A binder for this site on NuoE, a subunit of NADH-quinone oxidoreductase from Bacteroidota, faces two kinds of chemistry at once. Aromatic and aliphatic side chains lie close to charged ones, so covering the greasy surface risks stripping water from charges that then need partners.

Target sequence: MDRVQNIIDRYLGAGKEALLSVLQEIQEEEGYLNAESIHKVSYCLGIPENRIYSIATFYDQFKFSPRARKTIRICEGTACHIMGSSLVAREIKKQIGIEPGQRTKDNEYELEFVECMGACSQAPAMEINDRYYNKVTPEKLRQILEHLSNFEE

Starting minibinder, 77 residues: GPSEEEVRRYRRVVRRMLRHQLRFLKKHGASPEFIEKFKEMKKTNFTKENVEKVKEKVRELQGEFLEFIEEKMKEAA

Folding the sequences together gives this model.
């Protein structure tokens, strides 16, 4: 099944205005934008590949390689921001050297903000892969990261 | 027409996209008026009855966002 082509087909006739919507849906479905997907989008929308890469790289929300081994997702809903999600993001930068939207060079971690899940009483909330963490403090974060480092694989 | 599940999936994708775009707009000094257009679109409720009209509006807004990106790319060059 060609899920990428199915996504593109929903936007046939829309022109270059659909570029970011198509790329976002592909990334949502496949996790990242591989070269084959970019070829198909370029061909179908009539946009040169190098322009697609330039726009996508400048916008800096698209991934061009498979997800890192551990994807850290921090809720950035209004309640979580007030309760300190920025402090958690800052501690992640201190401990592993990345900001939201970035990935470590060794492909071990990537970090992203996600919209609020409606669990404001559990703020700040964080997810690492499929594990959910509530009321995350910098101290709790350090313990979580240390545990993952010791028991990875 | 589209199913309720398809509408919810599309809404989720669009809201995520707009959240990232709002962060980008603020980072690059977009006007308050332009930022407000994205905030209003993010608040829009998606139903089976209106999803095709909302998709059209989202497409138009994405075109404007693409123009904004291209302007900022020229400034960076």
């Amino acid at each position: 099944m060609d899920r990428v082509q199915n996504i593109i087909d929903r936007y046939l006739g829309a022109g270059k205005e659909a570029l970011l919507s198509v790329l976002q849906e592909i990334q949502e479905e496949e996790g990242y934008l591989n070269a084959e997907s970019i070829h198909k989008v370029s061909y179908c929308l009539g946009i040169p590949e190098n322009r697609i890469y330039s726009i996508a790289t400048f916008y800096d929300q698209f991934k061009f390689s498979p997800r890192a081994r551990k994807t850290i997702r921090i809720c950035e809903g209004t309640a979580c921001h007030i309760m300190g999600s920025s402090l958690v993001a800052r501690e992640i930068k201190k401990q592993i050297g990345i900001e939201p939207g970035q990935r470590t060079k060794d492909n071990e971690y990537e970090l992203e903000f996600v919209e609020c899940m409606g669990a404001c009483s559990q703020a700040p909330a964080m997810e690492i892969n499929d594990r959910y963490y509530n009321k995350v403090t910098p101290e709790k974060l350090r313990q979580i990261l240390e545990h993952l480092s010791n028991f990875e694989e | 027409g589209p199913s309720e599940e398809e509408v919810r999936r599309y809404r989720r994708v669009v809201r995520r996209m707009l959240r990232h775009q709002l962060r980008f707009l603020k980072k690059h000094g977009a006007s308050p008026e332009f930022i407000e257009k994205f905030k209003e679109m993010k608040k829009t409720n998606f139903t089976k009855e209106n999803v095709e009209k909302v998709k059209e509006k989202v497409r138009e807004l994405q075109g404007e966002f693409l123009e904004f990106i291209e302007e900022k790319m020229k400034e960076a060059a």

Helices 1 and 3 of the binder meet the target's hydrophobic L20, I55, F58 and Y59, its acidic E25, E28 and E29, and its basic R10 and R51. Every structure and every effect on binding described here comes from computation, not experiment.

## Variant 1: R59V

Binder R59, on helix 3, lies against target A14 and E17. R59V leaves the design a stronger predicted binder and becomes the running best. The valine nestles among target Y11, E17 and A18, which suggests that a compact, branched hydrocarbon fits this spot better than a long, flexible cation.

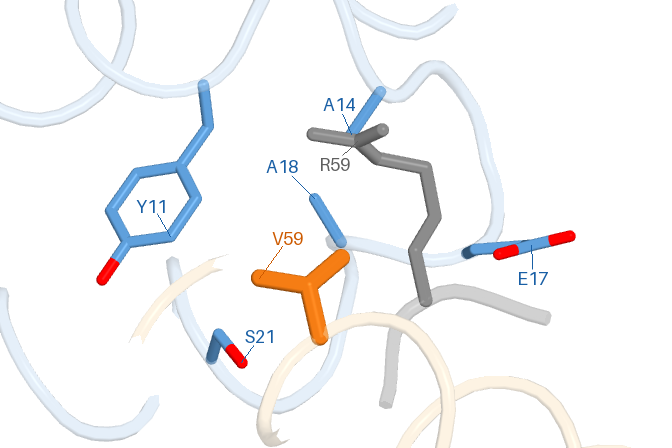
R59V, with the old side chain in gray, the new one in orange, and target Y11, A14, E17, A18 and S21 in blue. Only one of the repeated predictions is pictured each time, with dashes for its possible hydrogen bonds; the text counts only contacts that most of the models share.

## Variant 2: R16Y+F24M+L66E

Binder R16 forms a salt bridge with target E28, F24 rests on target F58 and Y59, and L66 meets target L19 and I55. Assuming the binder acquires R16Y+F24M+L66E, the complex is expected to be far less stable. No reliable bound structure emerges, so the new contacts are unknown. A charge pushed into hydrophobic surface and the loss of an aromatic ring are both plausible causes.

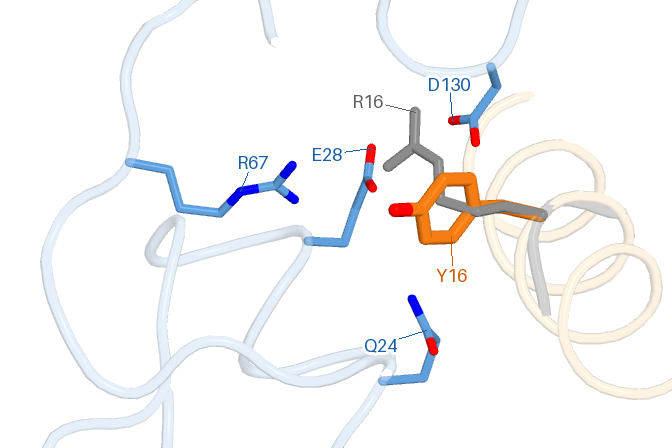
R16Y, superimposed on the earlier design's pose, near target Q24, E28, R67 and D130.

## Variant 3: K55Q

Binder K55, on helix 3, touches target Y11 and sits near the like charge of target R10. Relative to the running best, K55Q makes the modelled interaction neither stronger nor weaker, and it is not kept. Glutamine still meets the tyrosine, while binder R12 loses its salt bridge to target E28. Any relief from charge repulsion appears small or offset.

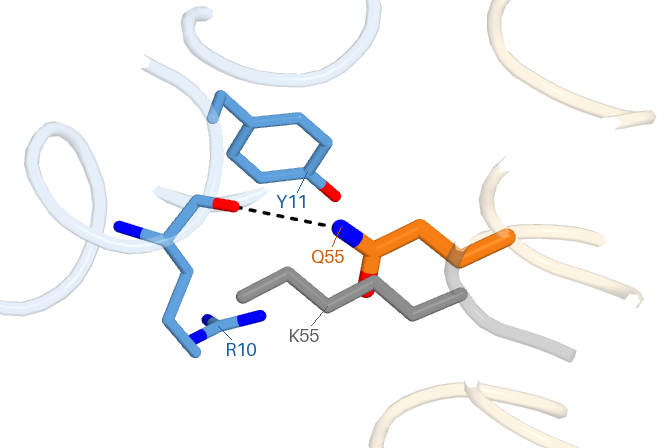
K55Q beside target R10 and Y11.

## Variant 4: K55D+V59R+G63Y

Along helix 3, binder K55 contacts target Y11, V59 fits among target Y11, E17 and A18, and G63 grazes target E17. If K55D+V59R+G63Y is applied, predicted binding goes down sharply. The aspartate finds no lasting partner, the arginine retains only target E17, and the tyrosine reaches target K16. Undoing the valine probably explains part of the loss, though the other edits may add to it.

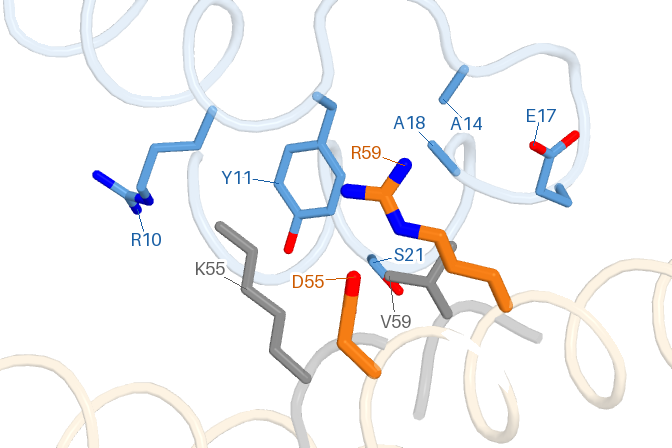
V59R and K55D with target R10, Y11, E17 and A18.

## Variant 5: R12M

Binder R12, on helix 1, pairs with target E28. R12M leaves the design an equally good binder in the prediction and is not adopted. Methionine only brushes the glutamate. The salt bridge seems dispensable, perhaps because binder R16 also pairs with that carboxylate.

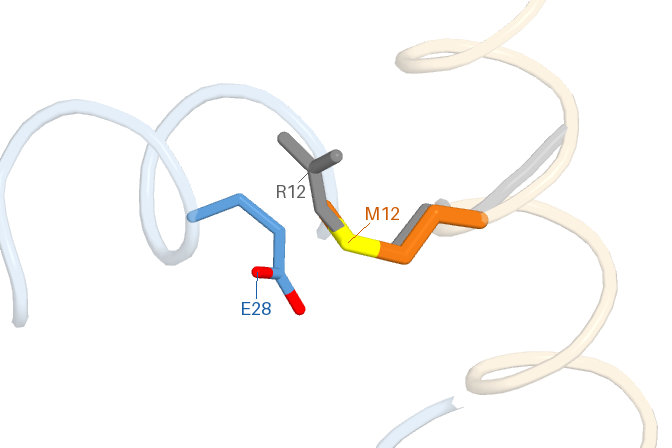
R12M near target E28, with the old binder overlaid on the new pose.

## Variant 6: R19K+H28Y+E70W

Binder R19 and E70 form salt bridges with target D130 and R51 respectively, and binder H28 leans on target F58. With R19K+H28Y+E70W, the complex is predicted to be less stable. Tyrosine keeps the histidine's contact, but lysine disengages and tryptophan turns to target I55. Giving up these ion pairs together may cost more than the new hydrophobic contact returns.

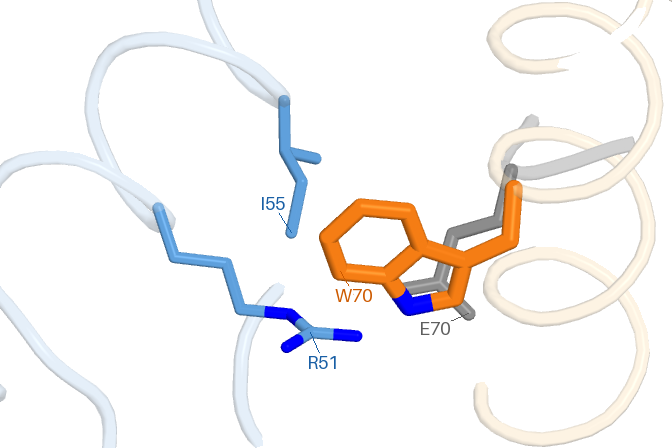
E70W with target R51 and I55.

## Variant 7: R12T+R16G+L66W

Binder R12 and R16 share target E28, while binder L66 covers target L19 and I55. Relative to the running best, R12T+R16G+L66W makes the computed interaction much weaker. Threonine and glycine hold on to nothing, and binder R9 loses its bridge to target E25, although tryptophan spreads over target K16, L19, I47 and I55. Helix 1 probably loses its grip on the acidic patch, and glycine may also loosen the helix itself.

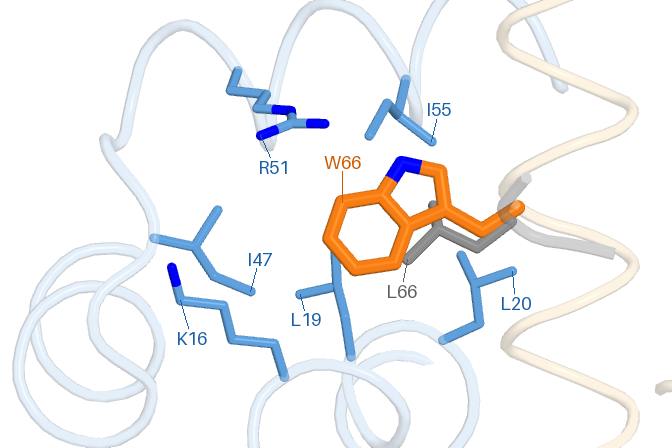
L66W among target K16, L19, L20, I47, R51 and I55.

## Variant 8: R19T+E60P+E70R

Binder R19 pairs with target D130, E60 skims target E17, and E70 pairs with target R51. If the binder takes on R19T+E60P+E70R, predicted binding goes down. The salt bridges at the edited positions disappear, and proline stays at the margin of target E17. Proline may distort helix 3, and the new arginine may be repelled by target R51, but these effects cannot be separated.

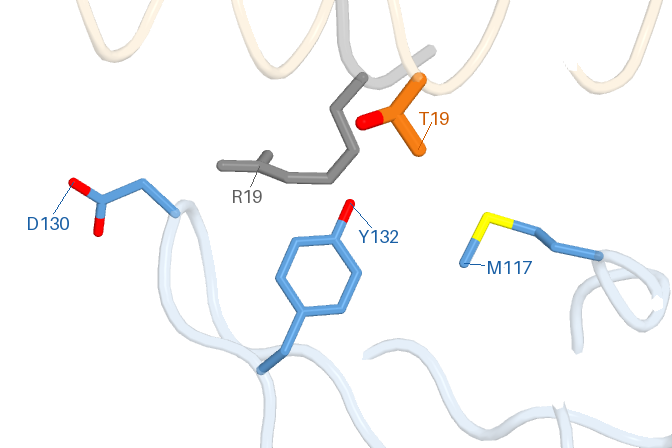
R19T near target M117, D130 and Y132.

## Variant 9: K55L+E70W+M73W

On helix 3, binder K55 touches target Y11, E70 pairs with target R51, and M73 lies across target S54, I55 and F58. K55L+E70W+M73W leaves a far weaker predicted binder. Leucine loses touch with the target. Binder W70 meets target R51 and I55, while W73 keeps target S54 and F58 but not I55. Bulky rings a turn apart may fit poorly where a flexible methionine could adapt.

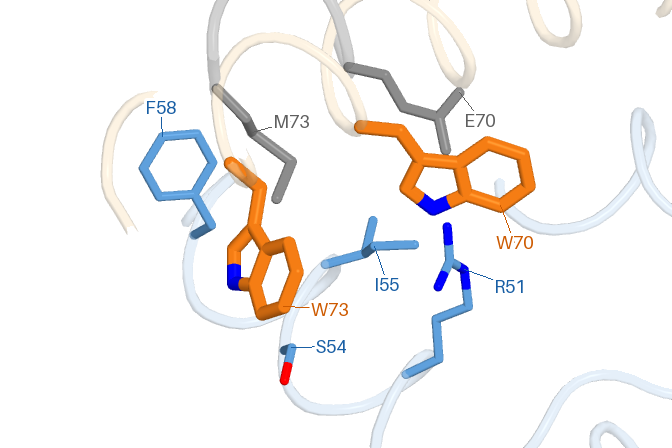
M73W and E70W against target R51, S54, I55 and F58.

## Variant 10: M73V

Here binder M73, which spans target S54, I55 and F58, changes alone. Assuming the binder acquires M73V, the modelled complex becomes less stable. Valine reaches only target F58. Being hydrophobic is apparently not enough at this position, where the side chain also needs length.

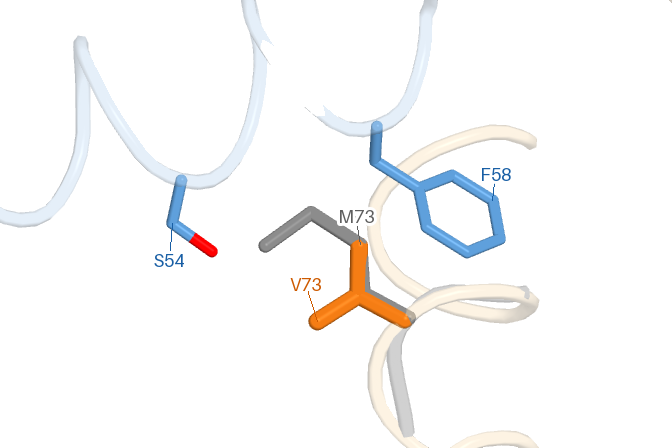
M73V near target S54 and F58, with the old binder overlaid on the new pose.

## Variant 11: R12K+V13H+H20T

On helix 1, binder R12 pairs with target E28, V13 sits against target Q24 and E28, and H20 hydrogen-bonds to target Q61. Compared with the running best, R12K+V13H+H20T makes the predicted interaction weaker. The new histidine hydrogen-bonds to target Q24 and E28, but lysine disengages, threonine touches target Q61 without bonding, and binder R9 loses its bridge to target E25. New hydrogen bonds replace bonds to water, so their gain may be too small to cover the losses.

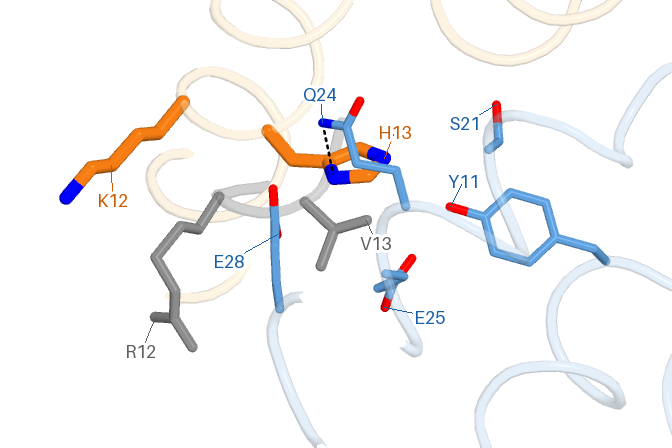
V13H and R12K with target Q24, E25 and E28.

## Variant 12: H20R+V59S+F65R

Binder H20 bonds to target Q61, V59 contacts target Y11, E17 and A18, and F65 covers target L20 and Y59. If H20R+V59S+F65R is applied, computed binding falls steeply. The bound arrangement is too uncertain for contacts to be read. A likely cause is the exchange of nonpolar side chains for polar ones, which are costly to bury.

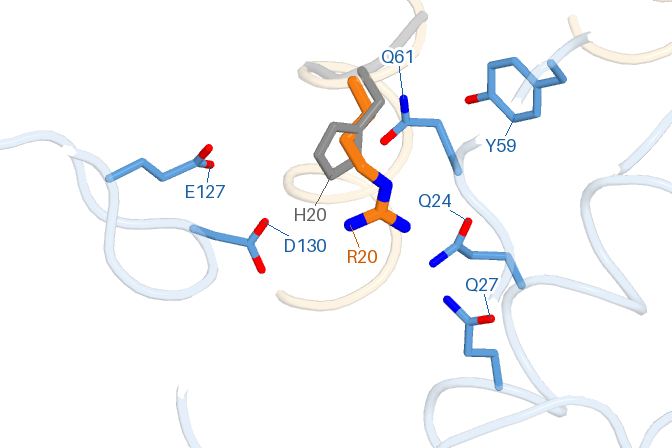
H20R, superimposed on the earlier design's pose, near target Q24, Y59, Q61, E127 and D130.

## Variant 13: R12M+R23K+M73P

Binder R12 pairs with target E28, R23 has no lasting partner, and M73 spans target S54, I55 and F58. R12M+R23K+M73P leaves a much weaker binder in the prediction. None of the new residues engages the target. Proline is the main suspect, since R12M alone is neutral, shortening M73 already hurts, and proline lacks the backbone NH that a helix uses for hydrogen bonding.

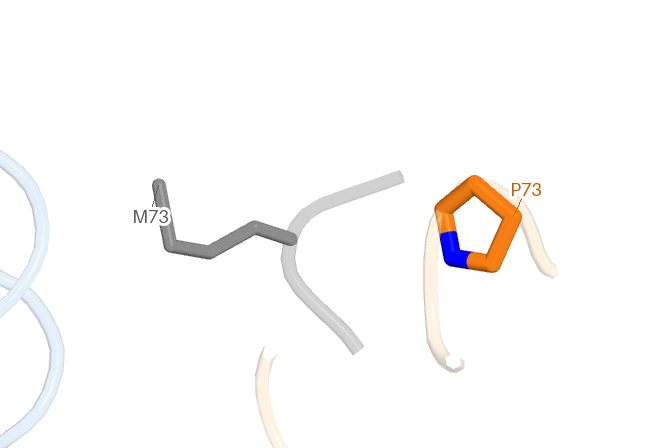
M73P, with the old binder overlaid on the new pose and no target residue close enough to draw.

## Variant 14: R23L

Binder R23 sits on helix 1 without a persistent contact. With R23L, the complex is expected to be as stable as before, and the edit is dropped. Leucine does not engage the target either, so the position probably contributes little. Binder R12 loses its bridge to target E28, again without evident cost.

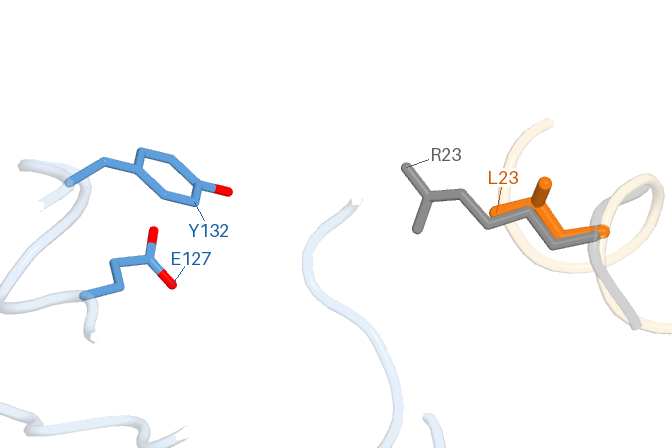
R23L with target E127 and Y132.

## Variant 15: M17A+K55R+E60K

Binder M17 rests on target Q24, K55 touches target Y11 near R10, and E60 skims target E17. Relative to the running best, M17A+K55R+E60K makes the predicted interaction stronger, and these edits join R59V in the new running best.

The arginine remains near target R10, but now hydrogen-bonds to target Y11 and forms a salt bridge with target E25. Alanine keeps the contact with target Q24 and gains a backbone hydrogen bond to target Y59, while the lysine stays peripheral. Binder Q62 now bonds to target Q24, and binder H20 trades its hydrogen bond to target Q61 for contact with Y59. Arginine's reach and a closer fit around alanine may both help, but no edit is isolated.

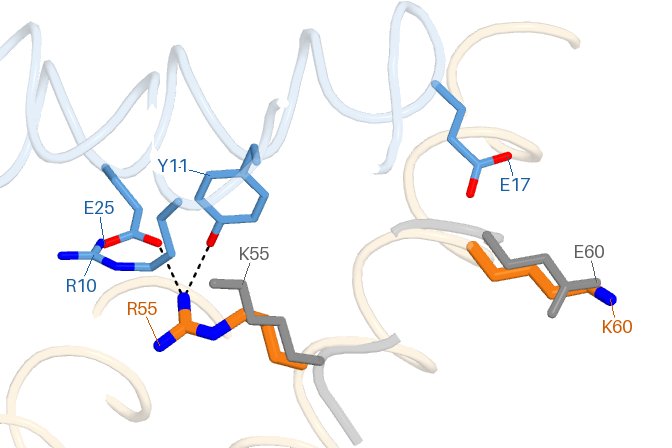
K55R and E60K with target R10, Y11, E17 and E25.

## Variant 16: E70A

Binder E70 forms a salt bridge with target R51. If E70A is applied, predicted binding stays flat, so the glutamate is retained. Alanine hardly reaches the arginine, implying that this ion pair is worth little. Its loss alone is therefore unlikely to explain the earlier setbacks involving E70W or E70R.

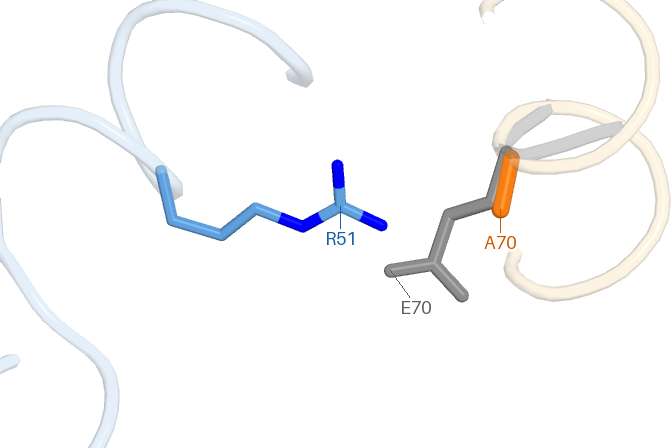
E70A near target R51, with the old binder overlaid on the new pose.

## Variant 17: R15L

Binder R15, on helix 1, has no regular partner on the target. R15L leaves an equally good predicted binder and is not carried forward. Leucine also stays clear of the target, as expected for a position outside the interface.

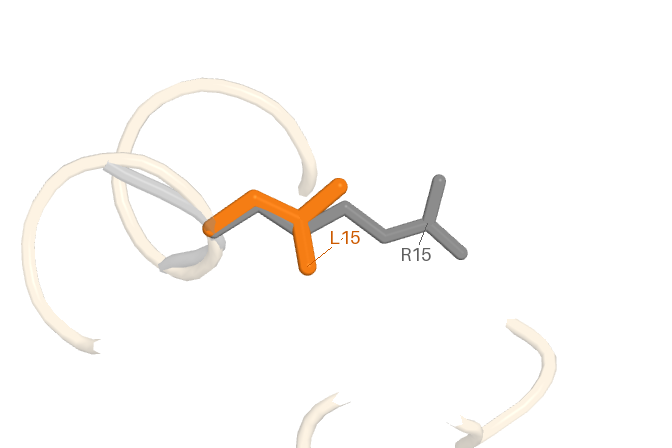
R15L, with the old binder overlaid on the new pose and no target residue near enough to show.

## Variant 18: R16Q+E70D+A76S

Binder R16 now bridges target E28 and D130 near the like charge of target R67. Binder E70 pairs with target R51, and binder A76 touches target F58. Assuming the binder acquires R16Q+E70D+A76S, the modelled complex is about as stable as before, and the running best stands. Glutamine bonds to the backbone of target F113 and contacts V114, aspartate preserves the salt bridge, and serine grazes target F58. The glutamine's new contacts may compensate for the lost ion pairs.

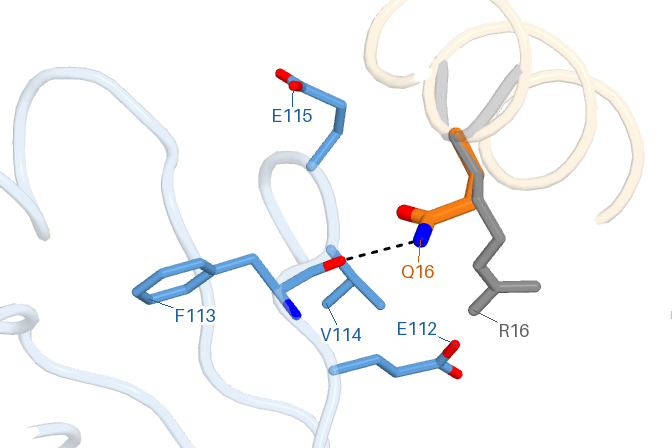
R16Q near target E112, F113, V114 and E115, with the old binder overlaid on the new pose.

## What the predictions favor

The best design overall carries M17A+K55R+R59V+E60K. It is predicted to bind far better than the start, and its interface is modelled with confidence.

Final sequence: GPSEEEVRRYRRVVRRALRHQLRFLKKHGASPEFIEKFKEMKKTNFTKENVEKVREKVVKLQGEFLEFIEEKMKEAA

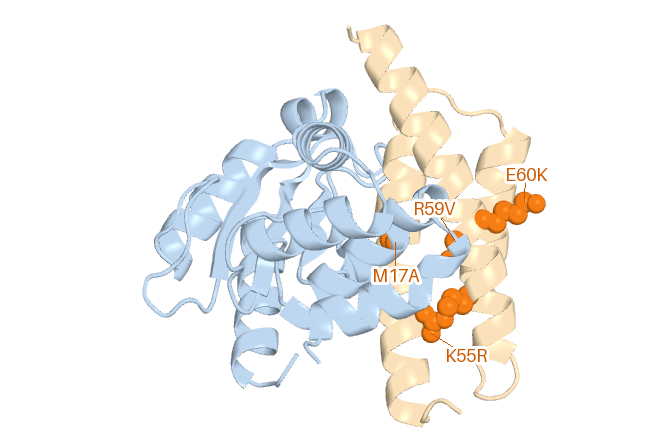
The final complex, with the target in pale blue, the binder in pale orange, and side chains that differ from the start as orange spheres.

The predictions favor a hydrophobic core in which binder F24, F65, L66, I69 and M73 cover target L19, L20, I55, F58 and Y59. Single edits support a long, flexible side chain at binder position 73 and, on the neighboring surface around target Y11, a compact nonpolar one at 59. The case for the other core residues rests on contacts and combined edits.

Around that core, the favored binder has a small residue at 17, an arginine at 55 that reaches target Y11 and E25, and basic residues on helix 1 facing target E25, E28 and E29. Individual salt bridges from binder positions 12 and 70 appear expendable, glutamine seems tolerated at 16, and leucine changes little at 15 or 23.

The predictions disfavor variants that put charge into the core, place proline or glycine in the contacting helices, crowd helix 3 with tryptophan, or remove several salt bridges with nothing to replace them.